Redesigning a minibinder against a SpoOB alpha-helical domain

The target is a SpoOB alpha-helical domain-containing protein from Radiobacillus, possibly just one domain of it: MKDEEKIVELLSFYRHDWLNDLQLLMGYASMGKMDKVRDKIEAAIEAAKMERRISNLNMSKTALWVISFNWYHSNFRLTFSVFKDYGNLSMFDESIHKQAVEFVQVLERCSDEMEMYEGTFLIQPFNEERTEVILSFQGKFSEEESLRSALDTPDLENVIVEKEEEEIMTCSMSWICDSK

The starting minibinder is: MLYPLILMIAFVFYSAGEKKAARKILEFKERLISAGIPDDDPTDEHYDQLKDLVKEVIDEIKAQ

Predicted structure:
């Protein structure tokens, strides 16, 4: 896809989401539900703050993937949070992006298209000198052993699979990054 | 970033039935300028100030 075509596509996704948010806000306001209006706008501002933080890490492939994730996946939903303005993490971009894409592909192969999978992408302190990046998804996986086997590959680092309830599994990856 | 937000606020004023919505939109813009919140590349502190300002504006609508 040419760069211009990709940019137009991303702008179309942004426009669609913005119009949907606007319709919701106008509806709440017309019904006098001003607490909901406030909450929605504050959430949008917080989201913009997080987008700025992730964009400032010099991790362009990872940042784009995270920001655009929900536009390209239907039964997997991702939210993200960056704890503070961190420094340059560019040396980890290629590895994290490649592994994150692979991780989700494995989960998709093991998933039920009728189920919803909720995930988070977190960038947070590990200690004073190191930053932790965590990608996690939770949802219904009926074939536990198949899931564990598919995730047991040298291509993925630090995979943790935890059973929460009957068929509900949490699958996580983490990366520890030096902030030099 | 501020233009999409200003537009959202404008539609909220009109949808809530605010009298003189255009004047209130202008007042909102003036409050942003007074607070020193830039149009481009706001800092974390600017985003926090923006949330506070929006809360004030919405509370004023609620008080009618």
């Amino acid at each position: 896809m040419k760069d211009e075509e990709k940019i137009v596509e991303l702008l179309s996704f942004y426009r669609h989401d913005w119009l949907n948010d606007l319709q919701l806000l106008m509806g709440y306001a017309s019904m006098g539900k001003m607490d909901k209006v406030r909450d929605k706008i504050e959430a949008a501002i917080e989201a913009a703050k997080m987008e700025r933080r992730i964009s400032n890490l010099n991790m362009s492939k990872t940042a784009l993937w995270v920001i655009s994730f929900n536009w390209y996946h239907s039964n997997f939903r991702l939210t993200f949070s960056v704890f503070k303005d961190y420094g340059n993490l560019s040396m980890f971009d290629e590895s994290i992006h490649k592994q994150a894409v692979e991780f989700v592909q494995v989960l998709e192969r093991c998933s039920d298209e009728m189920e919803m999978y909720e995930g988070t992408f977190l960038i947070q302190p590990f200690n004073e000198e190191r930053t932790e990046v965590i990608l996690s998804f939770q949802g219904k996986f009926s074939e536990e052993e198949s899931l564990r086997s598919a995730l047991d590959t040298p291509d993925l680092e630090n995979v943790i699979v935890e059973k929460e309830e009957e068929e509900i599994m949490t699958c996580s990856m983490s990366w520890i990054c030096d902030s030099k | 970033m501020l233009y999409p937000l200003i537009l959202m606020i404008a539609f909220v004023f009109y949808s809530a039935g605010e009298k003189k919505a255009a004047r209130k939109i202008l007042e909102f813009k003036e409050r942003l300028i007074s607070a020193g919140i830039p149009d481009d590349d706001p800092t974390d502190e600017h985003y926090d100030q923006l949330k506070d300002l929006v809360k004030e504006v919405i509370d004023e609508i609620k008080a009618q």

Nothing here was measured; every structure and every effect on binding is a model's prediction.

The first design changes the binder's Ile9 to Arg and Val12 to Ala, and is predicted to underperform the starting sequence. Both sit in the first helix. Ala12 loses the contact that valine made with the target's Val37, while position 9 moves from the edge of the target's Ile41 to its Trp18. The binder shifts, and its Pro4 and Leu7 leave Trp18. Giving up two hydrophobic side chains probably unseats this helix.

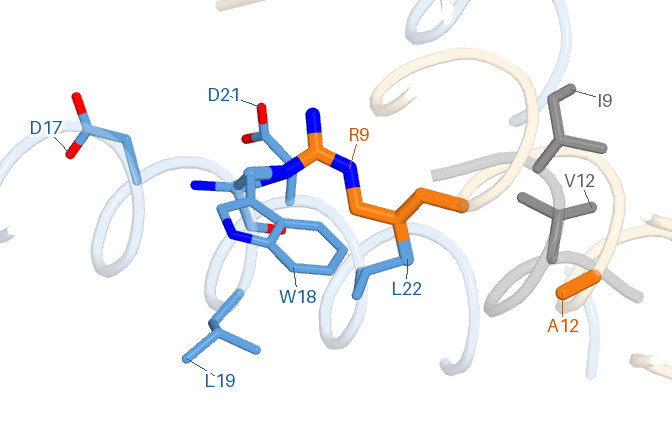
Ile9 to Arg and Val12 to Ala near the target's Trp18, Asp21 and Leu22, with the old binder laid onto the new pose, old side chains gray, new ones orange and target residues blue. Throughout, dashed lines are the polar contacts of just the one model drawn; the discussion ignores those that don't recur across predictions.

Once we change Met1 to Tyr and Lys55 to Gln, the predicted interaction is greatly strengthened. Neither new residue does much directly: Tyr1 leaves the target's Ala48 and grazes its Glu51, and Gln55, in the third helix, only brushes its Arg38 and Glu42. The gain may come from the first helix resettling, as the binder's Leu5 now meets the target's Ile45 and Ile9 meets both Ile41 and Ile45. This becomes the current lead.

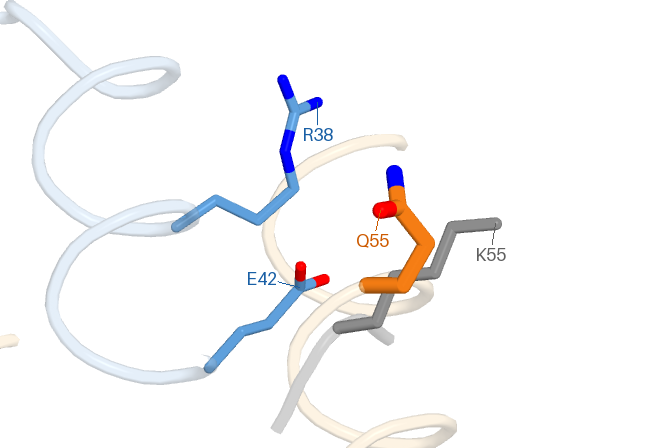
Lys55 to Gln, with the target's Arg38 and Glu42.

Next comes Asp44 to Lys with Asp48 to Glu, both in the third helix. This variant is modelled as a much weaker binder than the current lead. Asp44 formed salt bridges with the target's Arg52 and Arg53; lysine loses both and puts a positive charge beside Arg53. Glu48 keeps the bridge to the target's Lys49 but approaches its negative Glu46. The charge reversal at 44 is the likelier culprit.

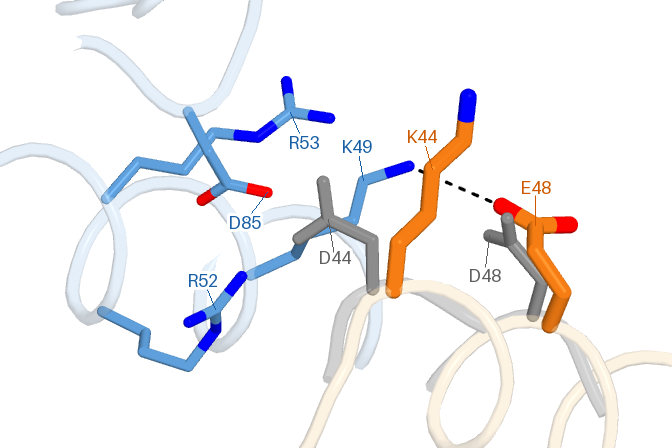
Asp44 to Lys and Asp48 to Glu, with the target's Lys49, Arg52, Arg53 and Asp85.

Introduced together, Met8 to Ile, Asp41 to Thr, Asp44 to Leu and Tyr47 to Phe are a large setback for predicted binding. The model cannot place this binder reliably, so we have only the old contacts to go on. Met8 lay against the target's Trp18, and Tyr47 across its Ile45, Ala48, Lys49 and Arg52. Leucine cannot replace the salt bridges of Asp44, though any of the replacements could contribute.

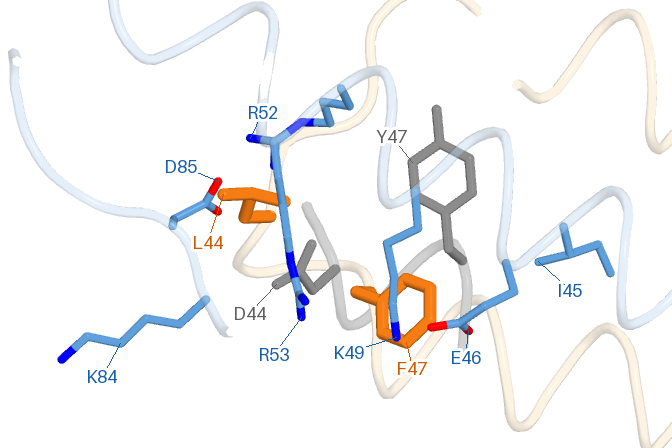
Tyr47 to Phe and Asp44 to Leu laid onto the earlier design's pose, with the target's Ile45, Lys49, Arg52 and Arg53.

If we change Phe13 to Tyr and Lys51 to Arg, the model gives much looser binding. Phe13, in the first helix, rested on the target's Val37 and Ile41. Tyrosine loses both, perhaps because its hydroxyl suits that greasy surface poorly, and the binder's Ile9 also leaves the target's isoleucines. Arg51 keeps the salt bridge to the target's Glu46, but slips off Glu42 and sits near the positive Lys49.

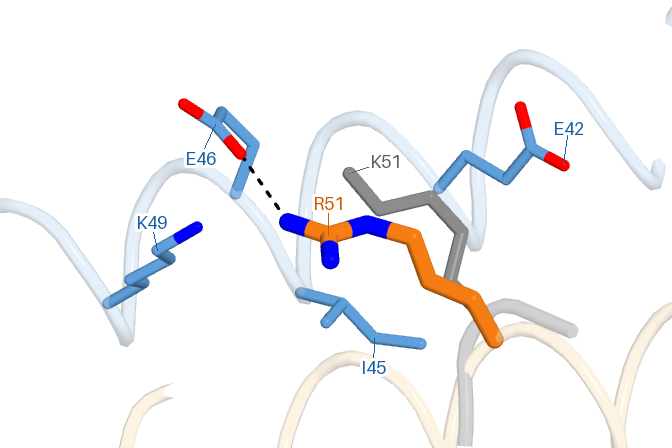
Lys51 to Arg, with the target's Glu42, Ile45, Glu46 and Lys49.

The binder with Ala16 to Trp, Lys51 to Glu, Val54 to Ser and Lys62 to Thr is predicted to fall far short of the current lead. No dependable complex emerges, and there are several plausible causes. Tryptophan adds bulk where alanine met the target's Ala29, Glu51 would face its former salt-bridge partner Glu46 with the same charge, and serine weakens the hydrophobic cover over the target's Ile41.

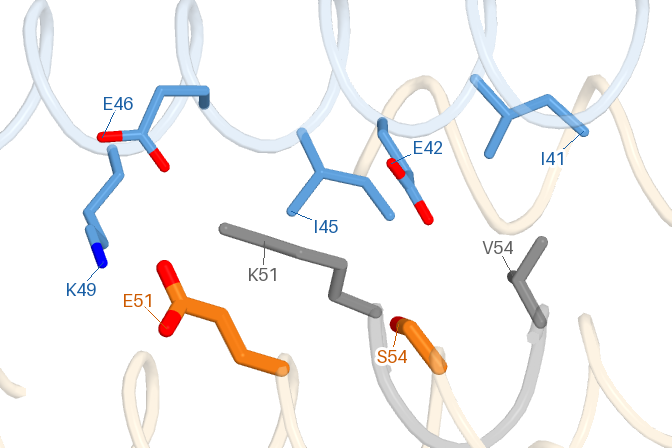
Lys51 to Glu and Val54 to Ser laid onto the earlier design's pose, with the target's Ile41, Ile45 and Glu46.

With Asp44 to Gly and Val54 to Leu, the computed interaction is badly undermined. Glycine has no side chain to pair with the target's Arg52 and Arg53, and it tends to destabilize a helix. Leu54 still reaches the target's Ile41, though the binder's Phe13 no longer does. The lost salt bridges are the most obvious explanation, but the larger leucine may also disturb its neighbors.

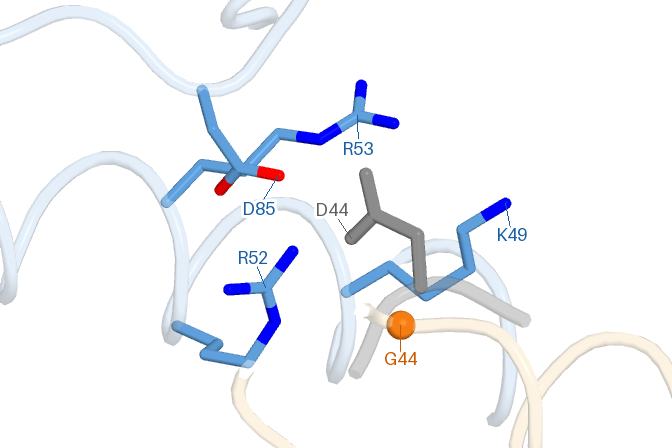
Asp44 to Gly, with the target's Lys49, Arg52, Arg53 and Asp85.

A variant carrying Gln49 to Glu and Lys62 to Glu is predicted to be neither stronger nor weaker. Position 49 has no lasting contact with the target either way. Near the end of the third helix, Lys62 paired with the target's Asp35 while sitting close to its Arg38. Glu62 pairs with Arg38 instead and still touches the target's Met34. Trading one salt bridge for another seems to come out even, and the current lead stays.

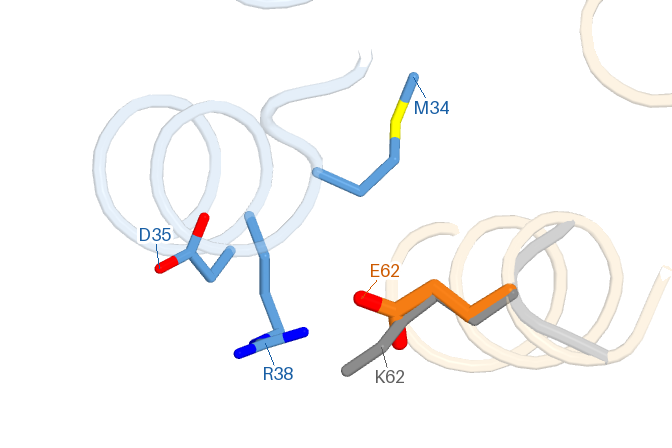
Lys62 to Glu, with the target's Met34, Asp35 and Arg38.

Changing Tyr1 to Met and Gln55 to Arg is a major setback for modelled binding. Locally, both look attractive: Met1 lies on the target's Ile45 and Ala48, and Arg55 forms a salt bridge with its Glu42. But the binder's Ile9 comes off the target's Ile45, and Phe13 off Ile41. That rearrangement, or the return of a positive charge beside the target's Arg38, may outweigh the new contacts.

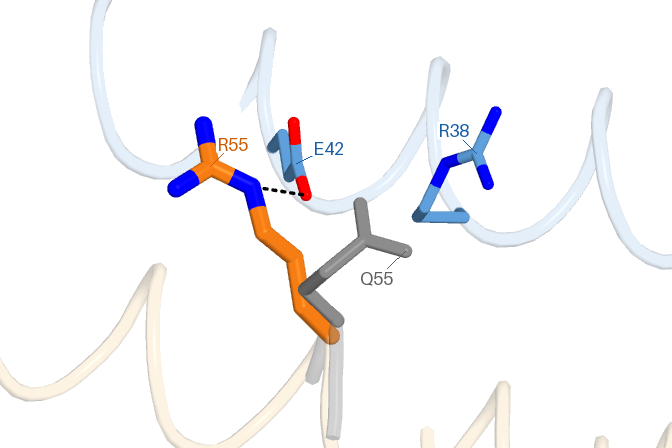
Gln55 to Arg, with the target's Arg38 and Glu42.

If we introduce Pro4 to Arg and Ile37 to Gly, we see looser predicted binding. Position 4 only skims the target's Trp18 with either side chain, and position 37, in a loop, has no steady partner on the target. The contacts do not explain this loss.

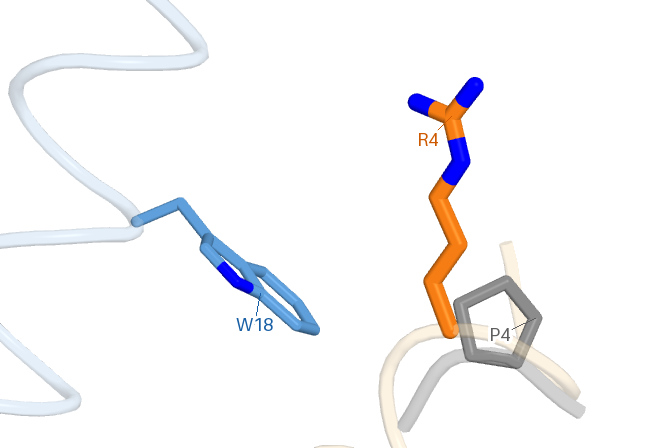
Pro4 to Arg, with the target's Trp18.

The design with Met8 to Gln, Asp48 to Asn, Leu50 to Lys and Lys51 to Glu underperforms the current lead by a wide predicted margin. Its position on the target is uncertain. It puts polar groups where Met8 met the target's Trp18 and Leu50 met its Ile45, and removes the charge pairings with the target's Lys49 and Glu46. No one replacement can be singled out.

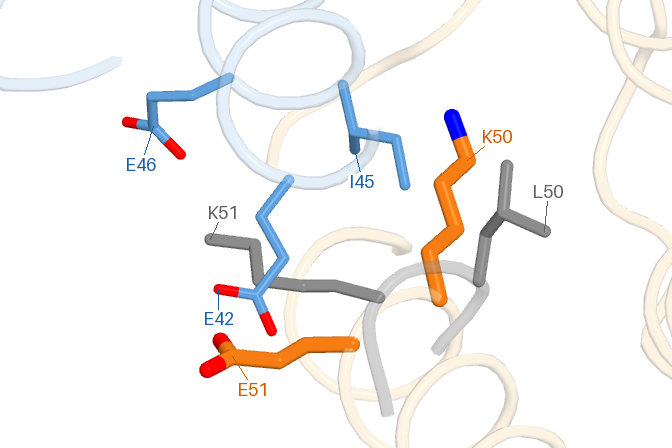
Lys51 to Glu and Leu50 to Lys laid onto the earlier design's pose, with the target's Glu42, Ile45 and Glu46.

Once we make Phe11 to Leu and Lys62 to Glu, the modelled interaction is strengthened. The smaller Leu11 keeps the target's Leu22 and releases its Met26. Along the same helix, the binder's Pro4 gains a backbone hydrogen bond to the target's Trp18, Leu7 returns to that ring, and Met8 reaches the target's Asp21. Glu62 again pairs with the target's Arg38. Since Glu62 appeared earlier in a neutral design, Leu11 may be what lets the helix settle, though it is never tested alone. Both carry forward into the new current lead.

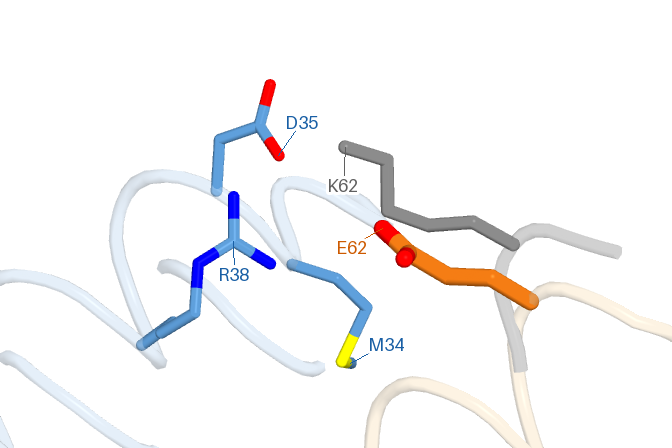
Lys62 to Glu, with the target's Met34, Asp35 and Arg38.

The variant with Tyr1 to Leu and Asp48 to Ala comes out about level with the current lead in predicted binding. Tyr1, which now rests on the target's Tyr14, gives way to a leucine that makes only glancing contacts. Ala48 loses the salt bridge to the target's Lys49, and the binder's Lys51 loses its own to Glu46. These bridges appear dispensable here, but neither replacement is kept.

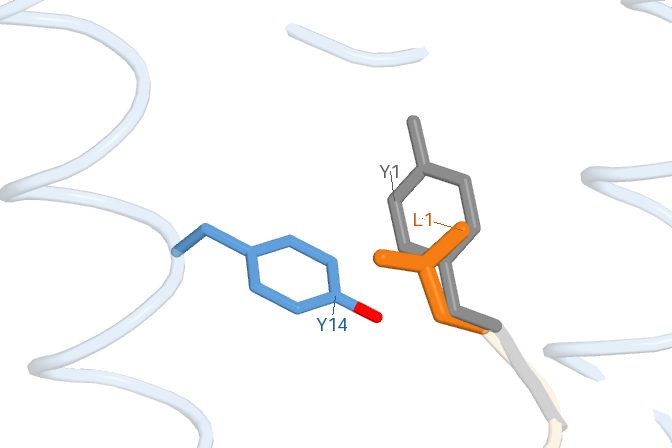
Tyr1 to Leu, with the target's Tyr14.

Introducing Ile9 to Phe and Thr43 to Gln is a neutral change for predicted binding. Phe9 keeps the target's Ile41 and Ile45 and extends to its Leu25, while loop position 43 stays at the fringe of the target's Arg52. There seems to be room for a larger hydrophobic residue at 9 without a clear reward, so the current lead stands.

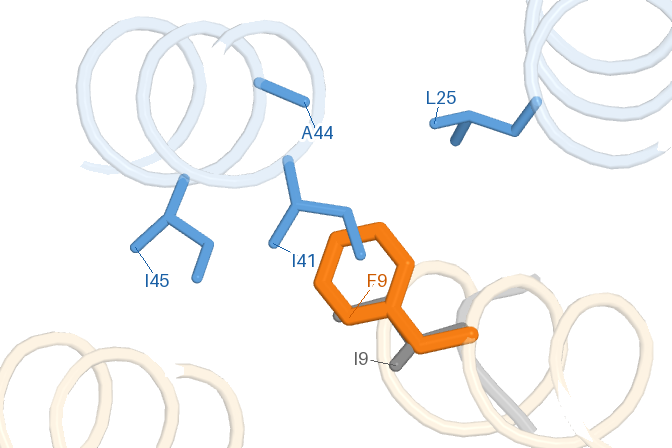
Ile9 to Phe, with the target's Leu25, Ile41, Ala44 and Ile45.

If we change Tyr1 to Asp and Leu50 to Lys, we should expect far looser binding. The model finds no convincing placement. Both replacements put a charge where an uncharged side chain covered the target, at its Tyr14 and Ile45 respectively. Burying lysine against isoleucine would be costly, which also fits the earlier Lys50 design, but Asp1 may share the blame.

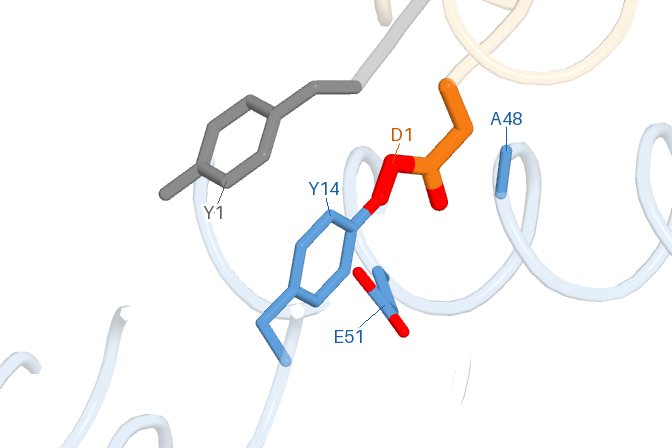
Tyr1 to Asp, with the target's Tyr14, Ala48 and Glu51.

The binder with Asp41 to Ser and Tyr47 to Arg is predicted to do far worse than the current lead. In the loop, Ser41 loses a hydrogen bond to the target's Asn56. Arg47 still lies along the target's Ala48, Lys49 and Arg52, but abandons Ile45 and brings a positive charge next to Arg52. The binder's Pro42 also loses its backbone hydrogen bond to that arginine. Repulsion is a plausible part of the cost.

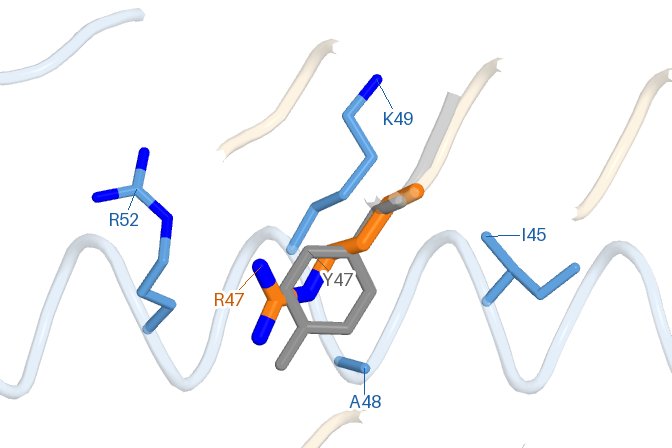
Tyr47 to Arg, with the target's Ile45, Ala48, Lys49 and Arg52.

With Tyr1 to Met, Leu5 to Glu, Glu27 to Lys and Pro42 to Ser, the predicted interaction is strengthened. Met1 takes over the contact with the target's Tyr14, and Glu5 touches its Ala48 where leucine met Ala44 and Ile45. Ser42 preserves the backbone hydrogen bond to the target's Arg52, while Lys27, in the second helix, has no regular target contact. These modest changes offer no clear reason for the gain. All four go into the new current lead.

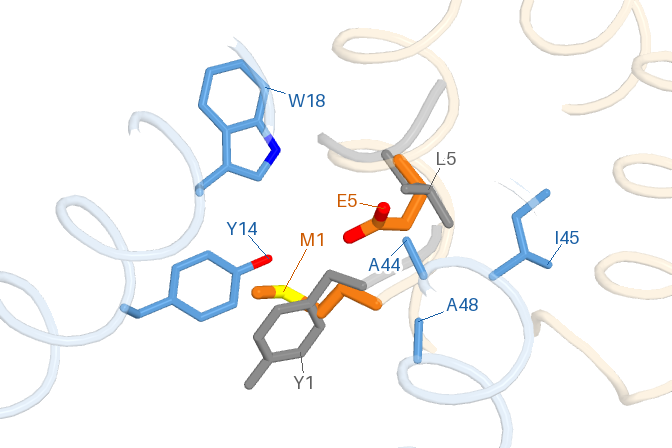
Leu5 to Glu and Tyr1 to Met, with the target's Tyr14, Trp18, Ala44, Ile45 and Ala48.

The variant with Met8 to Ile and Asp44 to Ser is modelled as a much weaker binder. Flexible Met8 had spread across the target's Trp18, Asp21, Leu22 and Leu25; the shorter, branched isoleucine reaches only Trp18, and the binder's Pro4 and Leu7 lose that ring. Ser44 hydrogen bonds to the target's Arg53 and Asp85 but cannot form the aspartate's salt bridges. Either loss could account for the drop.

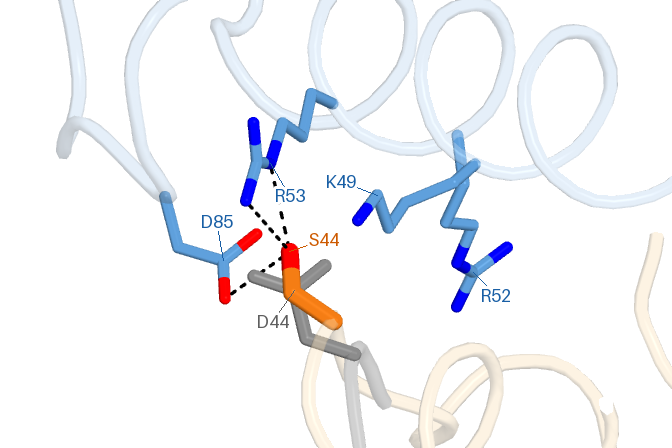
Asp44 to Ser, with the target's Lys49, Arg52, Arg53 and Asp85.

The best design overall differs from the start by Glu5, Leu11, Lys27, Ser42, Gln55 and Glu62, with position 1 back to methionine. It has a confidently modelled interface and is predicted to bind far better than the starting minibinder: MLYPEILMIALVFYSAGEKKAARKILKFKERLISAGIPDDDSTDEHYDQLKDLVQEVIDEIEAQ

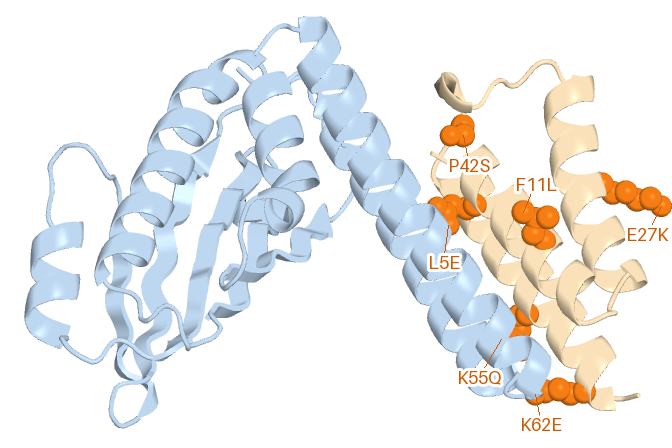
The whole final complex, with the target pale blue, the binder pale orange and side chains that differ from the start as orange spheres.

For this target, the predictions favor a broad hydrophobic face with a negative charge at one end. On the binder's first helix, that means a long, flexible Met8 over the target's Trp18, Leu22 and Leu25, with Pro4 and Leu7 at Trp18, Leu11 at Leu22 and Val12 at Leu25. Position 9 can be isoleucine or phenylalanine against the target's Ile41 and Ile45. From the third helix, Tyr47, Leu50 and Val54 cover the same two isoleucines.

The predictions also favor Asp44 facing the target's Arg52 and Arg53, supported by the loop's backbone hydrogen bond to Arg52. Every design that replaces Asp44, Met8, Tyr47, Leu50 or Lys51 fares much worse, though always alongside other changes. Binder positions 48 and 62 look more forgiving. The things to avoid are positive charge facing the target's arginines, charged or polar groups over the middle of its hydrophobic surface, and new local contacts that come at the expense of the first helix's fit.